Substitutions in a nanobody against a Methylobacterium DUF6894 protein

The target is a DUF6894 domain-containing protein from Methylobacterium.

Target sequence: MPRYFFDVMDSTRSVPDEAGLECRDLGEAHLRACALIADAMTGPETLALDWRLWRVEVRDEARSLLFSVPFPPRLD

Starting nanobody, numbered sequentially along its chain: QVQLQESGGGLVQPGGSLRLSCAASGFTFDDYYMSWVRQAPGEGREWVSDILGIGSLTFYADSVKGRFTIARDNVKNTLYLLMDSLKSDDTAVYYCARSKGFALLRSVDGISHWGQGTQVTVSS

In silico complex, binder last:
């Protein structure tokens, strides 16, 4: 199966995903990115964060950007 | 060479507090997610907490949530674990760890580099 990398980009920097995940296709990679974001946004520690510029950048093994998934807006 | 050196462990009574520190060198500290993992006697390693490079996003195992606080100082290249309301079940060797990235957070499988560990003993 292809391996996809899920870099996290905030307002100023990208933190690379060194491990990646094997996914069947781009559709599964998109679902995995959404699930990772949902997991990151659970719990009270996320209440003070400004997610407006945060996103997951999904890349292939050549590190070419395939697509991005933005973090959802905060609830105020 | 990536180096992680923990300190601050010790013997403490139940309900007590400790602050663990981890000095990091050999890499650009603020580019990496960092973690704490612990191993109790006779048990496997248990993920405790993660913190992102800028320190604004943190995760905790349910067993420590509300009692432990992970923090980092990117100027001093130091990771911290502030432990309050300690219980005997918290007795373990605590490891500072560098994470492989976002996809493997909340897991010991996501750890690329480990420190030597510091012993925390909670005993009445």
């Amino acid at each position: 199966m292809p391996r996809y990398f899920f870099d996290v980009m905030d307002s100023t920097r990208s933190v690379p995903d060194e491990a990646g995940l094997e996914c069947r296709d781009l559709g599964e990679a998109h679902l995995r990115a959404c699930a990772l974001i949902a997991d990151a946004m659970t719990g009270p520690e996320t209440l003070a964060l400004d997610w407006r510029l945060w996103r997951v950048e999904v890349r292939d093994e050549a590190r070419s950007l395939l697509f991005s998934v933005p973090f959802p807006p905060r609830l105020d | 060479q990536v180096q992680l050196q923990e300190s601050g462990g010790g013997l403490v009574q139940p309900g007590g507090s400790l602050r663990l520190s981890c000095a990091a060198s050999g890499f650009t500290f603020d580019d990496y997610y960092m973690s704490w993992v612990r191993q109790a006697p006779g048990e496997g390693r248990e993920w405790v907490s993660d913190i992102l490079g800028i320190g604004s996003l943190t995760f905790y195992a349910d067993s420590v949530k509300g009692r432990f606080t992970i923090a980092r100082d990117n100027v001093k290249n130091t990771l911290y674990l502030l432990m309050d309301s300690l219980k005997s079940d918290d007795t373990a060797v605590y490891y500072c760890a560098r994470s492989k990235g976002f996809a493997l957070l909340r897991s010991v499988d996501g750890i690329s580099h480990w420190g030597q560990g510091t012993q925390v003993t909670v005993s009445s």

None of these binders has been made or tested; their structures and binding effects alike are computed predictions.

What happens when F59->Y adds a hydroxyl to a ring in the nanobody's CDR2? Predicted binding is about the same, so the starting design remains the baseline, the design to beat. Neither version can be placed reliably on the target, leaving no contacts to compare.

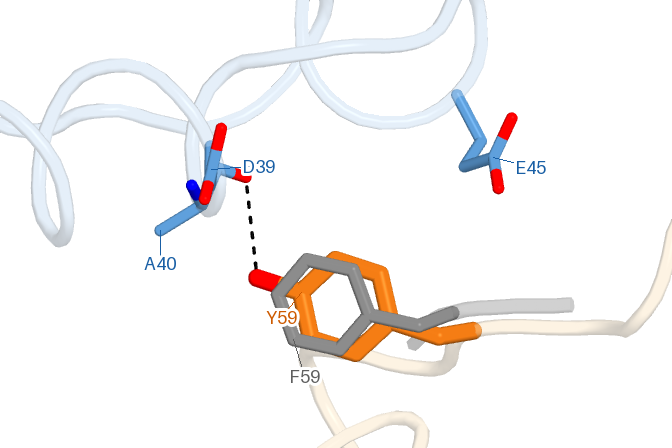
F59->Y is shown with the old side chain gray, the new one orange and target residues D39, A40 and E45 blue. Only one of the repeated predictions is pictured each time, with dashes for its possible hydrogen bonds; some don't hold up in repeat predictions, and the text doesn't count them.

How does F102->M fare, exchanging a CDR3 ring for a flexible hydrophobic chain? Computed binding goes down, and F102 stays. Shape may matter here as well as hydrophobicity, though both poses are uncertain.

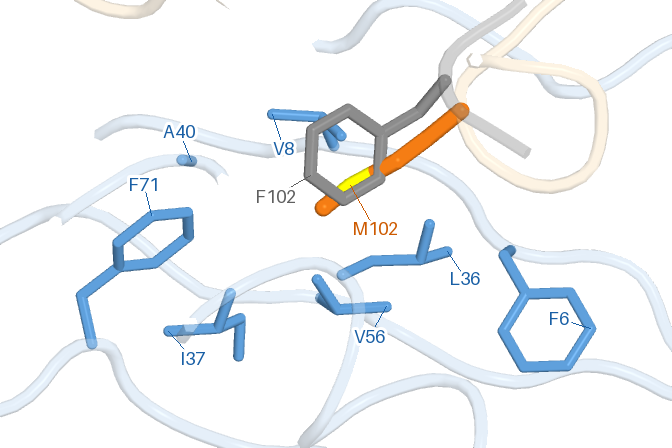
F102->M appears with target residues including F6, V8, L36 and V56.

What does R106->Y do in the same loop? The variant is predicted to bind more weakly and is dropped. Losing the positive charge could be responsible, but there is no dependable structure to check.

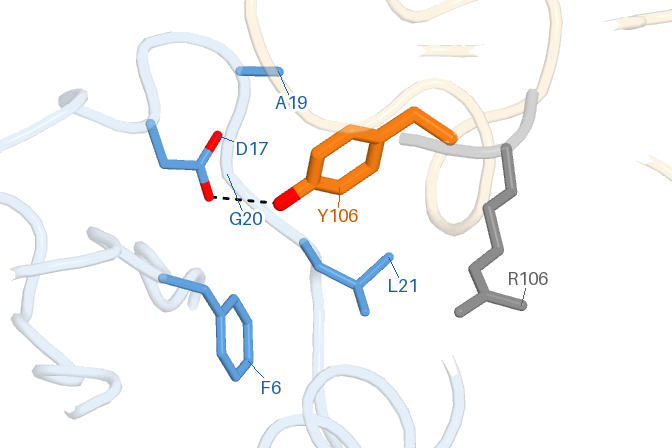
R106->Y is shown near target F6, D17 and L21, with the old binder laid onto the new pose.

What if S56->W replaces a small polar CDR2 residue with a large ring system? Predicted binding weakens, so serine remains. With the placement unresolved, crowding is only a guess.

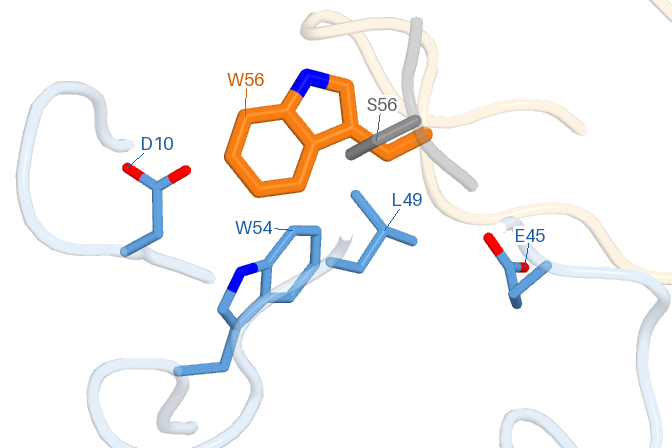
S56->W appears with target D10, E45, L49 and W54.

What comes of Y33->G, which removes a CDR1 side chain? Computed binding falls and the baseline holds. The missing ring or a looser backbone might explain it; no trustworthy contacts distinguish the two.

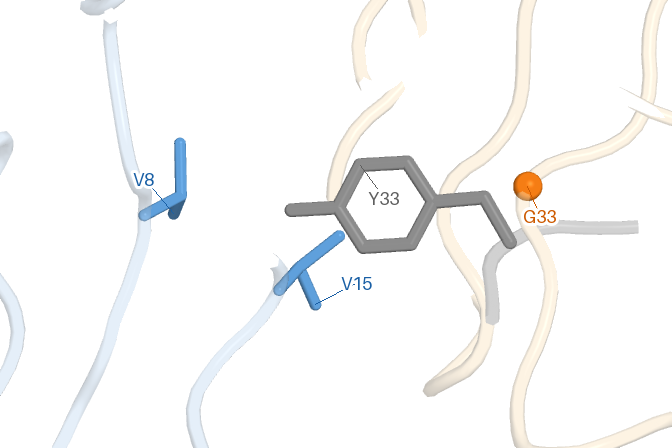
Y33->G is drawn beside target V8 and V15.

How does CDR3 respond to the long, charged side chain of A103->K? This design is predicted to bind more weakly and is set aside. Its position on the target is too uncertain to separate size from charge.

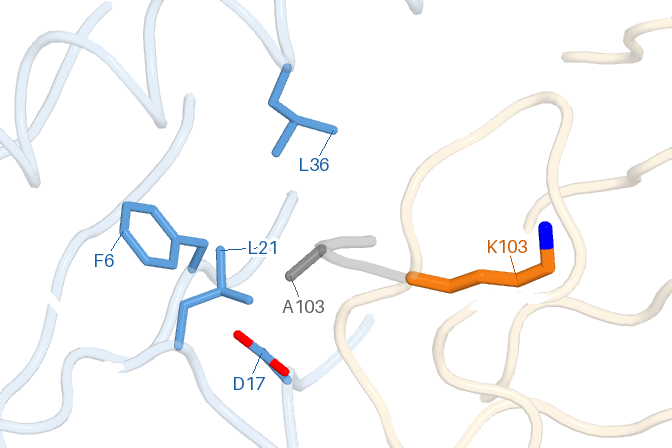
A103->K appears with target F6, D17, L21 and L36.

What about D30->S/I54->D, removing an acid from CDR1 and adding one to CDR2? Computed binding drops, and neither is kept. Without a reliable pose or separate substitutions, the loss cannot be assigned to either.

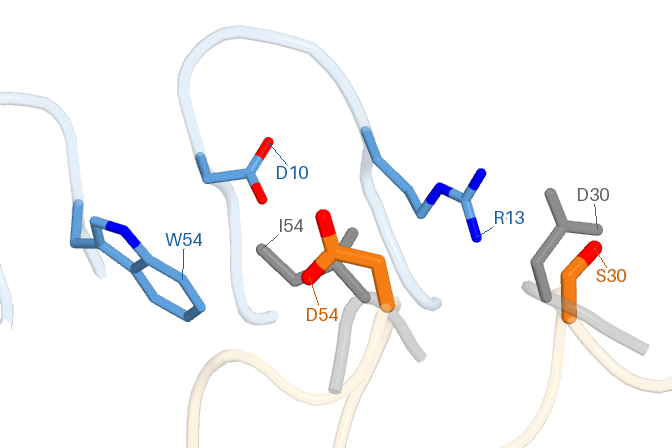
D30->S/I54->D is shown with target D10, R13 and W54.

What follows from Y33->H/R106->K, a smaller ring in CDR1 and a different base in CDR3? The pair is predicted to bind more tightly and becomes the baseline. The nanobody now has a credible pose, in which its H33 rests against target V15 and its K106 forms a salt bridge with target D39. Both pairings make chemical sense, but this round cannot divide the credit.

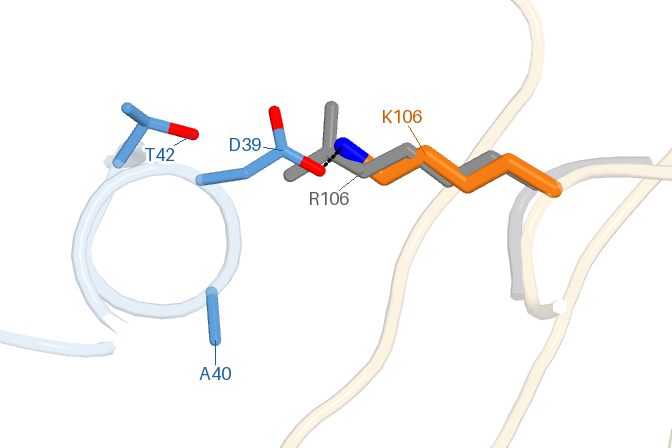
R106->K is drawn with target D39, A40 and T42.

How does this baseline take Y32->G in CDR1? Computed binding goes down, so Y32 stays. The tyrosine both lies against target E18 and hydrogen bonds to it. Glycine has no side chain for either job, which may be why the pose becomes uncertain.

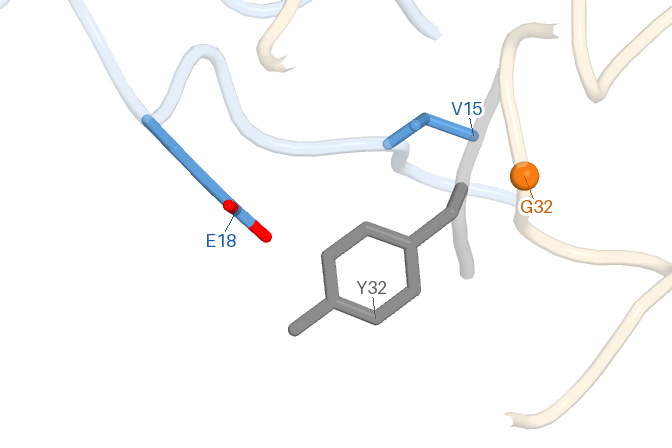
Y32->G appears beside target V15 and E18.

What if R98->Y/K106->Y turns two CDR3 bases into aromatics? The variant is predicted to bind far more weakly and is discarded. In the baseline, binder R98 only grazes target E18, while K106 pairs with target D39; afterward, no clear placement remains. Losing that salt bridge is a plausible cause, consistent with the earlier tyrosine at 106, but R98->Y may contribute.

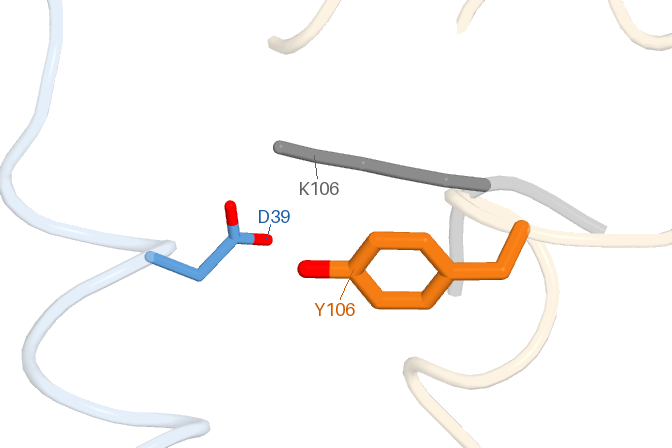
K106->Y is shown near target D39, with the variant laid onto the earlier design's pose.

Where does T58->A/A103->T, spanning CDR2 and CDR3, take the design? Computed binding falls steeply, leaving the baseline unchanged. Binder T58 scarcely reaches target E45, whereas A103 nestles against target F6 and L21. The variant cannot be placed reliably. A branched, polar threonine may fit that hydrophobic spot poorly, although the pair does not isolate it.

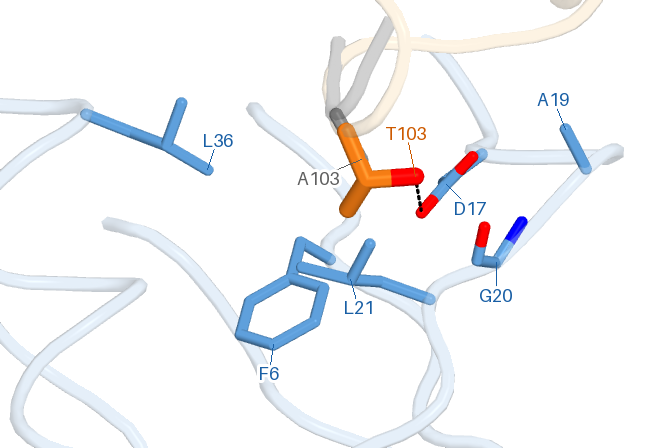
A103->T appears with target residues including F6, L21 and L36.

What is the effect of L57->I, which moves a side-chain branch in CDR2? The design is predicted to bind far more tightly and becomes the baseline. Both isomers contact target A40, W51 and W54, but isoleucine trades target L49 for F71. Elsewhere, the backbone of binder L105 gains a hydrogen bond to target R32, while binder L52 leaves target W54. With hydrophobicity nearly unchanged, the gain probably comes from shape and from how the loops settle.

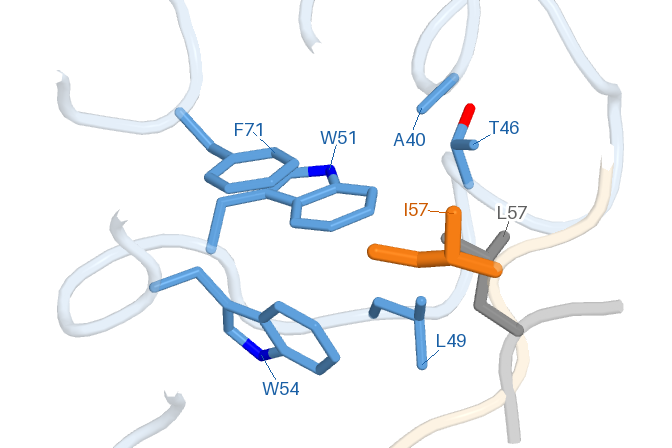
L57->I is drawn with target A40, T46, L49, W51, W54 and F71.

And what of T58->P, next door? Computed binding goes up, and proline is carried forward. In the I57 design, T58 hydrogen bonds to target E45, whereas proline merely brushes target E45 and T46. Binder K100 gains a backbone-to-backbone hydrogen bond with target A19. Meanwhile, binder D30 loses a salt bridge to target R13, and binder H33 and I57 lose contact with target V8 and F71, respectively. This mixed exchange does not clearly explain the gain; proline may steady the loop.

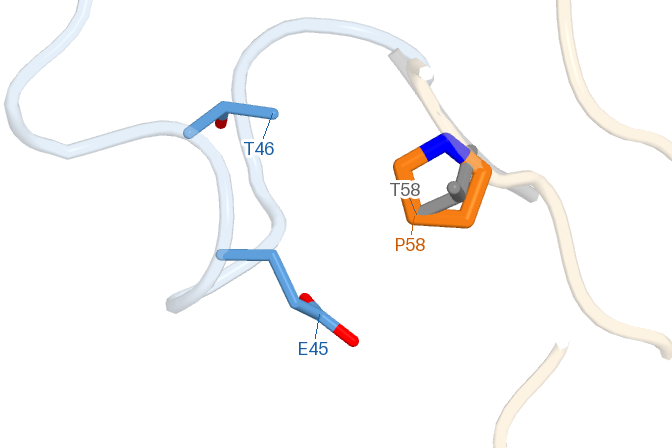
T58->P appears beside target E45 and T46.

What does adding a methyl group to CDR3 through G101->A do? Predicted binding weakens sharply, so glycine stays. Glycine lightly contacts target D17, and alanine skims target A19 as well. Binder K100 gains packing against target E18 as binder Y32 loses it, and the backbone hydrogen bonds from K100 to target A19 and L105 to target R32 disappear. The loop seems to need glycine's small size or backbone freedom.

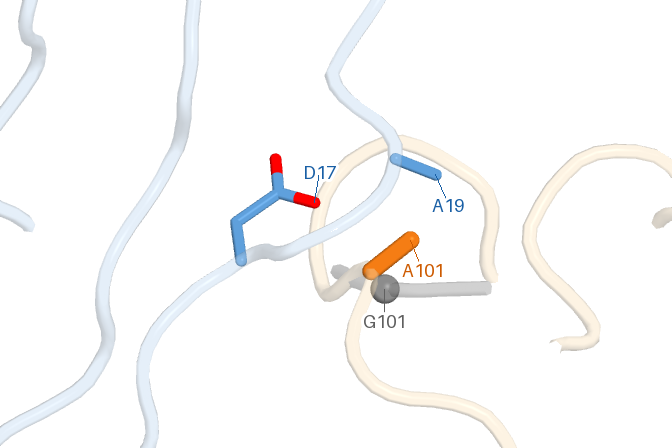
G101->A is shown with target D17 and A19.

How does the longer, more pliable chain of G101->M compare with that glycine? It too is predicted to bind far more weakly, and is dropped. Where glycine sits lightly by target D17, methionine leaves the whole pose in doubt. Both results suggest little tolerance for a side chain here.

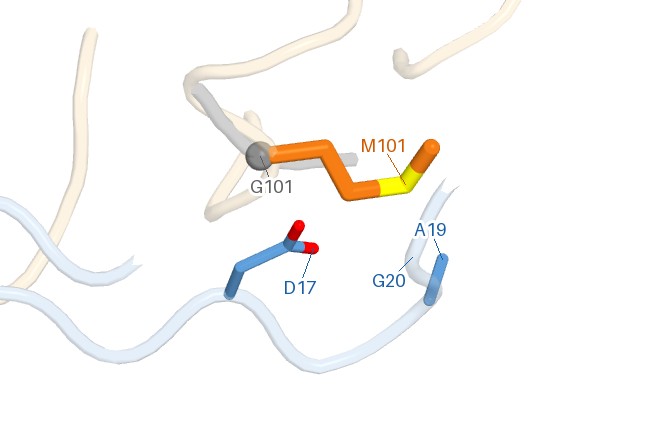
G101->M appears with target D17, A19 and G20.

What happens with G53->V/I57->E, both in CDR2? Computed binding drops heavily, and the baseline stands. The backbone of binder G53 hydrogen bonds to target R13, and I57 lies against target A40, T46, W51 and W54; the variant has no dependable pose. Valine might distort the loop, and glutamate would bring charge to a largely nonpolar patch. Either or both could be responsible.

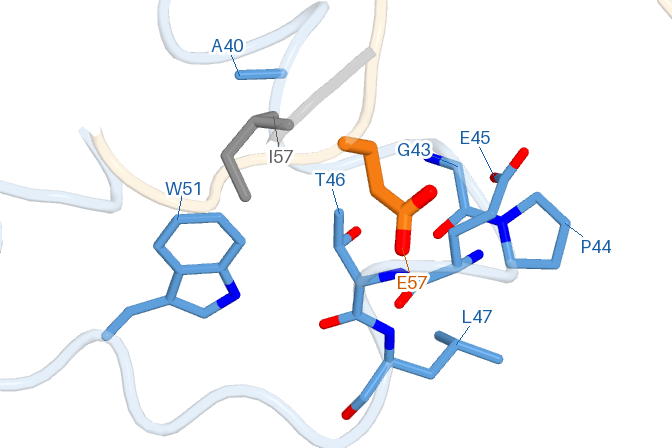
I57->E is shown near target A40, T46 and W51, with the variant laid onto the earlier design's pose.

How does H33->V, a branched hydrophobic residue in CDR1, fare? It is predicted to bind much more weakly, so histidine remains. Histidine packs against target V15, which valine hardly reaches. Binder F102 trades target F6 for A40, and binder L104 gains target A19, but Y32 stops packing against target E18 and K100 loses its backbone bond to target A19. Since glycine also fares poorly at 33, a ring there may help position the surrounding loops.

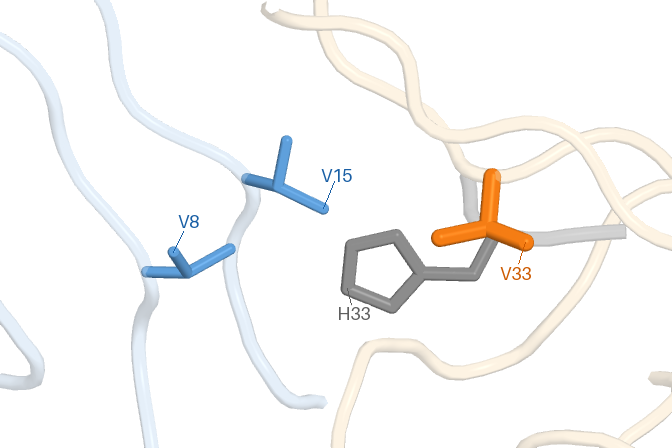
H33->V is drawn beside target V8 and V15.

The best design overall carries Y33->H/L57->I/T58->P/R106->K. It is predicted to bind far more tightly than the start, with a confidently modelled interface.

Final sequence: QVQLQESGGGLVQPGGSLRLSCAASGFTFDDYHMSWVRQAPGEGREWVSDILGIGSIPFYADSVKGRFTIARDNVKNTLYLLMDSLKSDDTAVYYCARSKGFALLKSVDGISHWGQGTQVTVSS

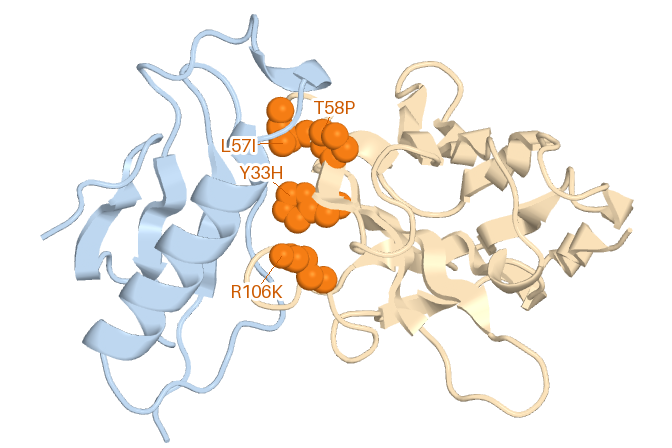
The final complex shows the target in pale blue, the binder in pale orange and the side chains that differ from the start as orange spheres.

What, then, does this target want? The predictions favor closely fitted hydrophobic side chains. In CDR2, isoleucine at 57 meets target W51 and W54, I54 covers target V8, V15 and W54, and F59 rests on target D39 and A40. Proline is favored at 58 despite little contact. In CDR3, aromatic F102 meets target F6, V8, L36 and V56, while small A103 and its neighbor L104 lie against target L21.

Around these, the predictions favor rings at binder 32 and 33, facing target E18 and V15, and lysine at 106 opposite target D39, although the gain from H33 and K106 is seen only together. Binder D31 and the backbones of D30 and G53 hold target R13, while the CDR3 backbone bonds to target A19 and R32. The computed results argue against adding a side chain at binder 101 or removing the rings at 32, 33 and 102. More tentatively, they argue against losing the positive charge at 106 or putting charged or polar groups at 54, 57 and 103.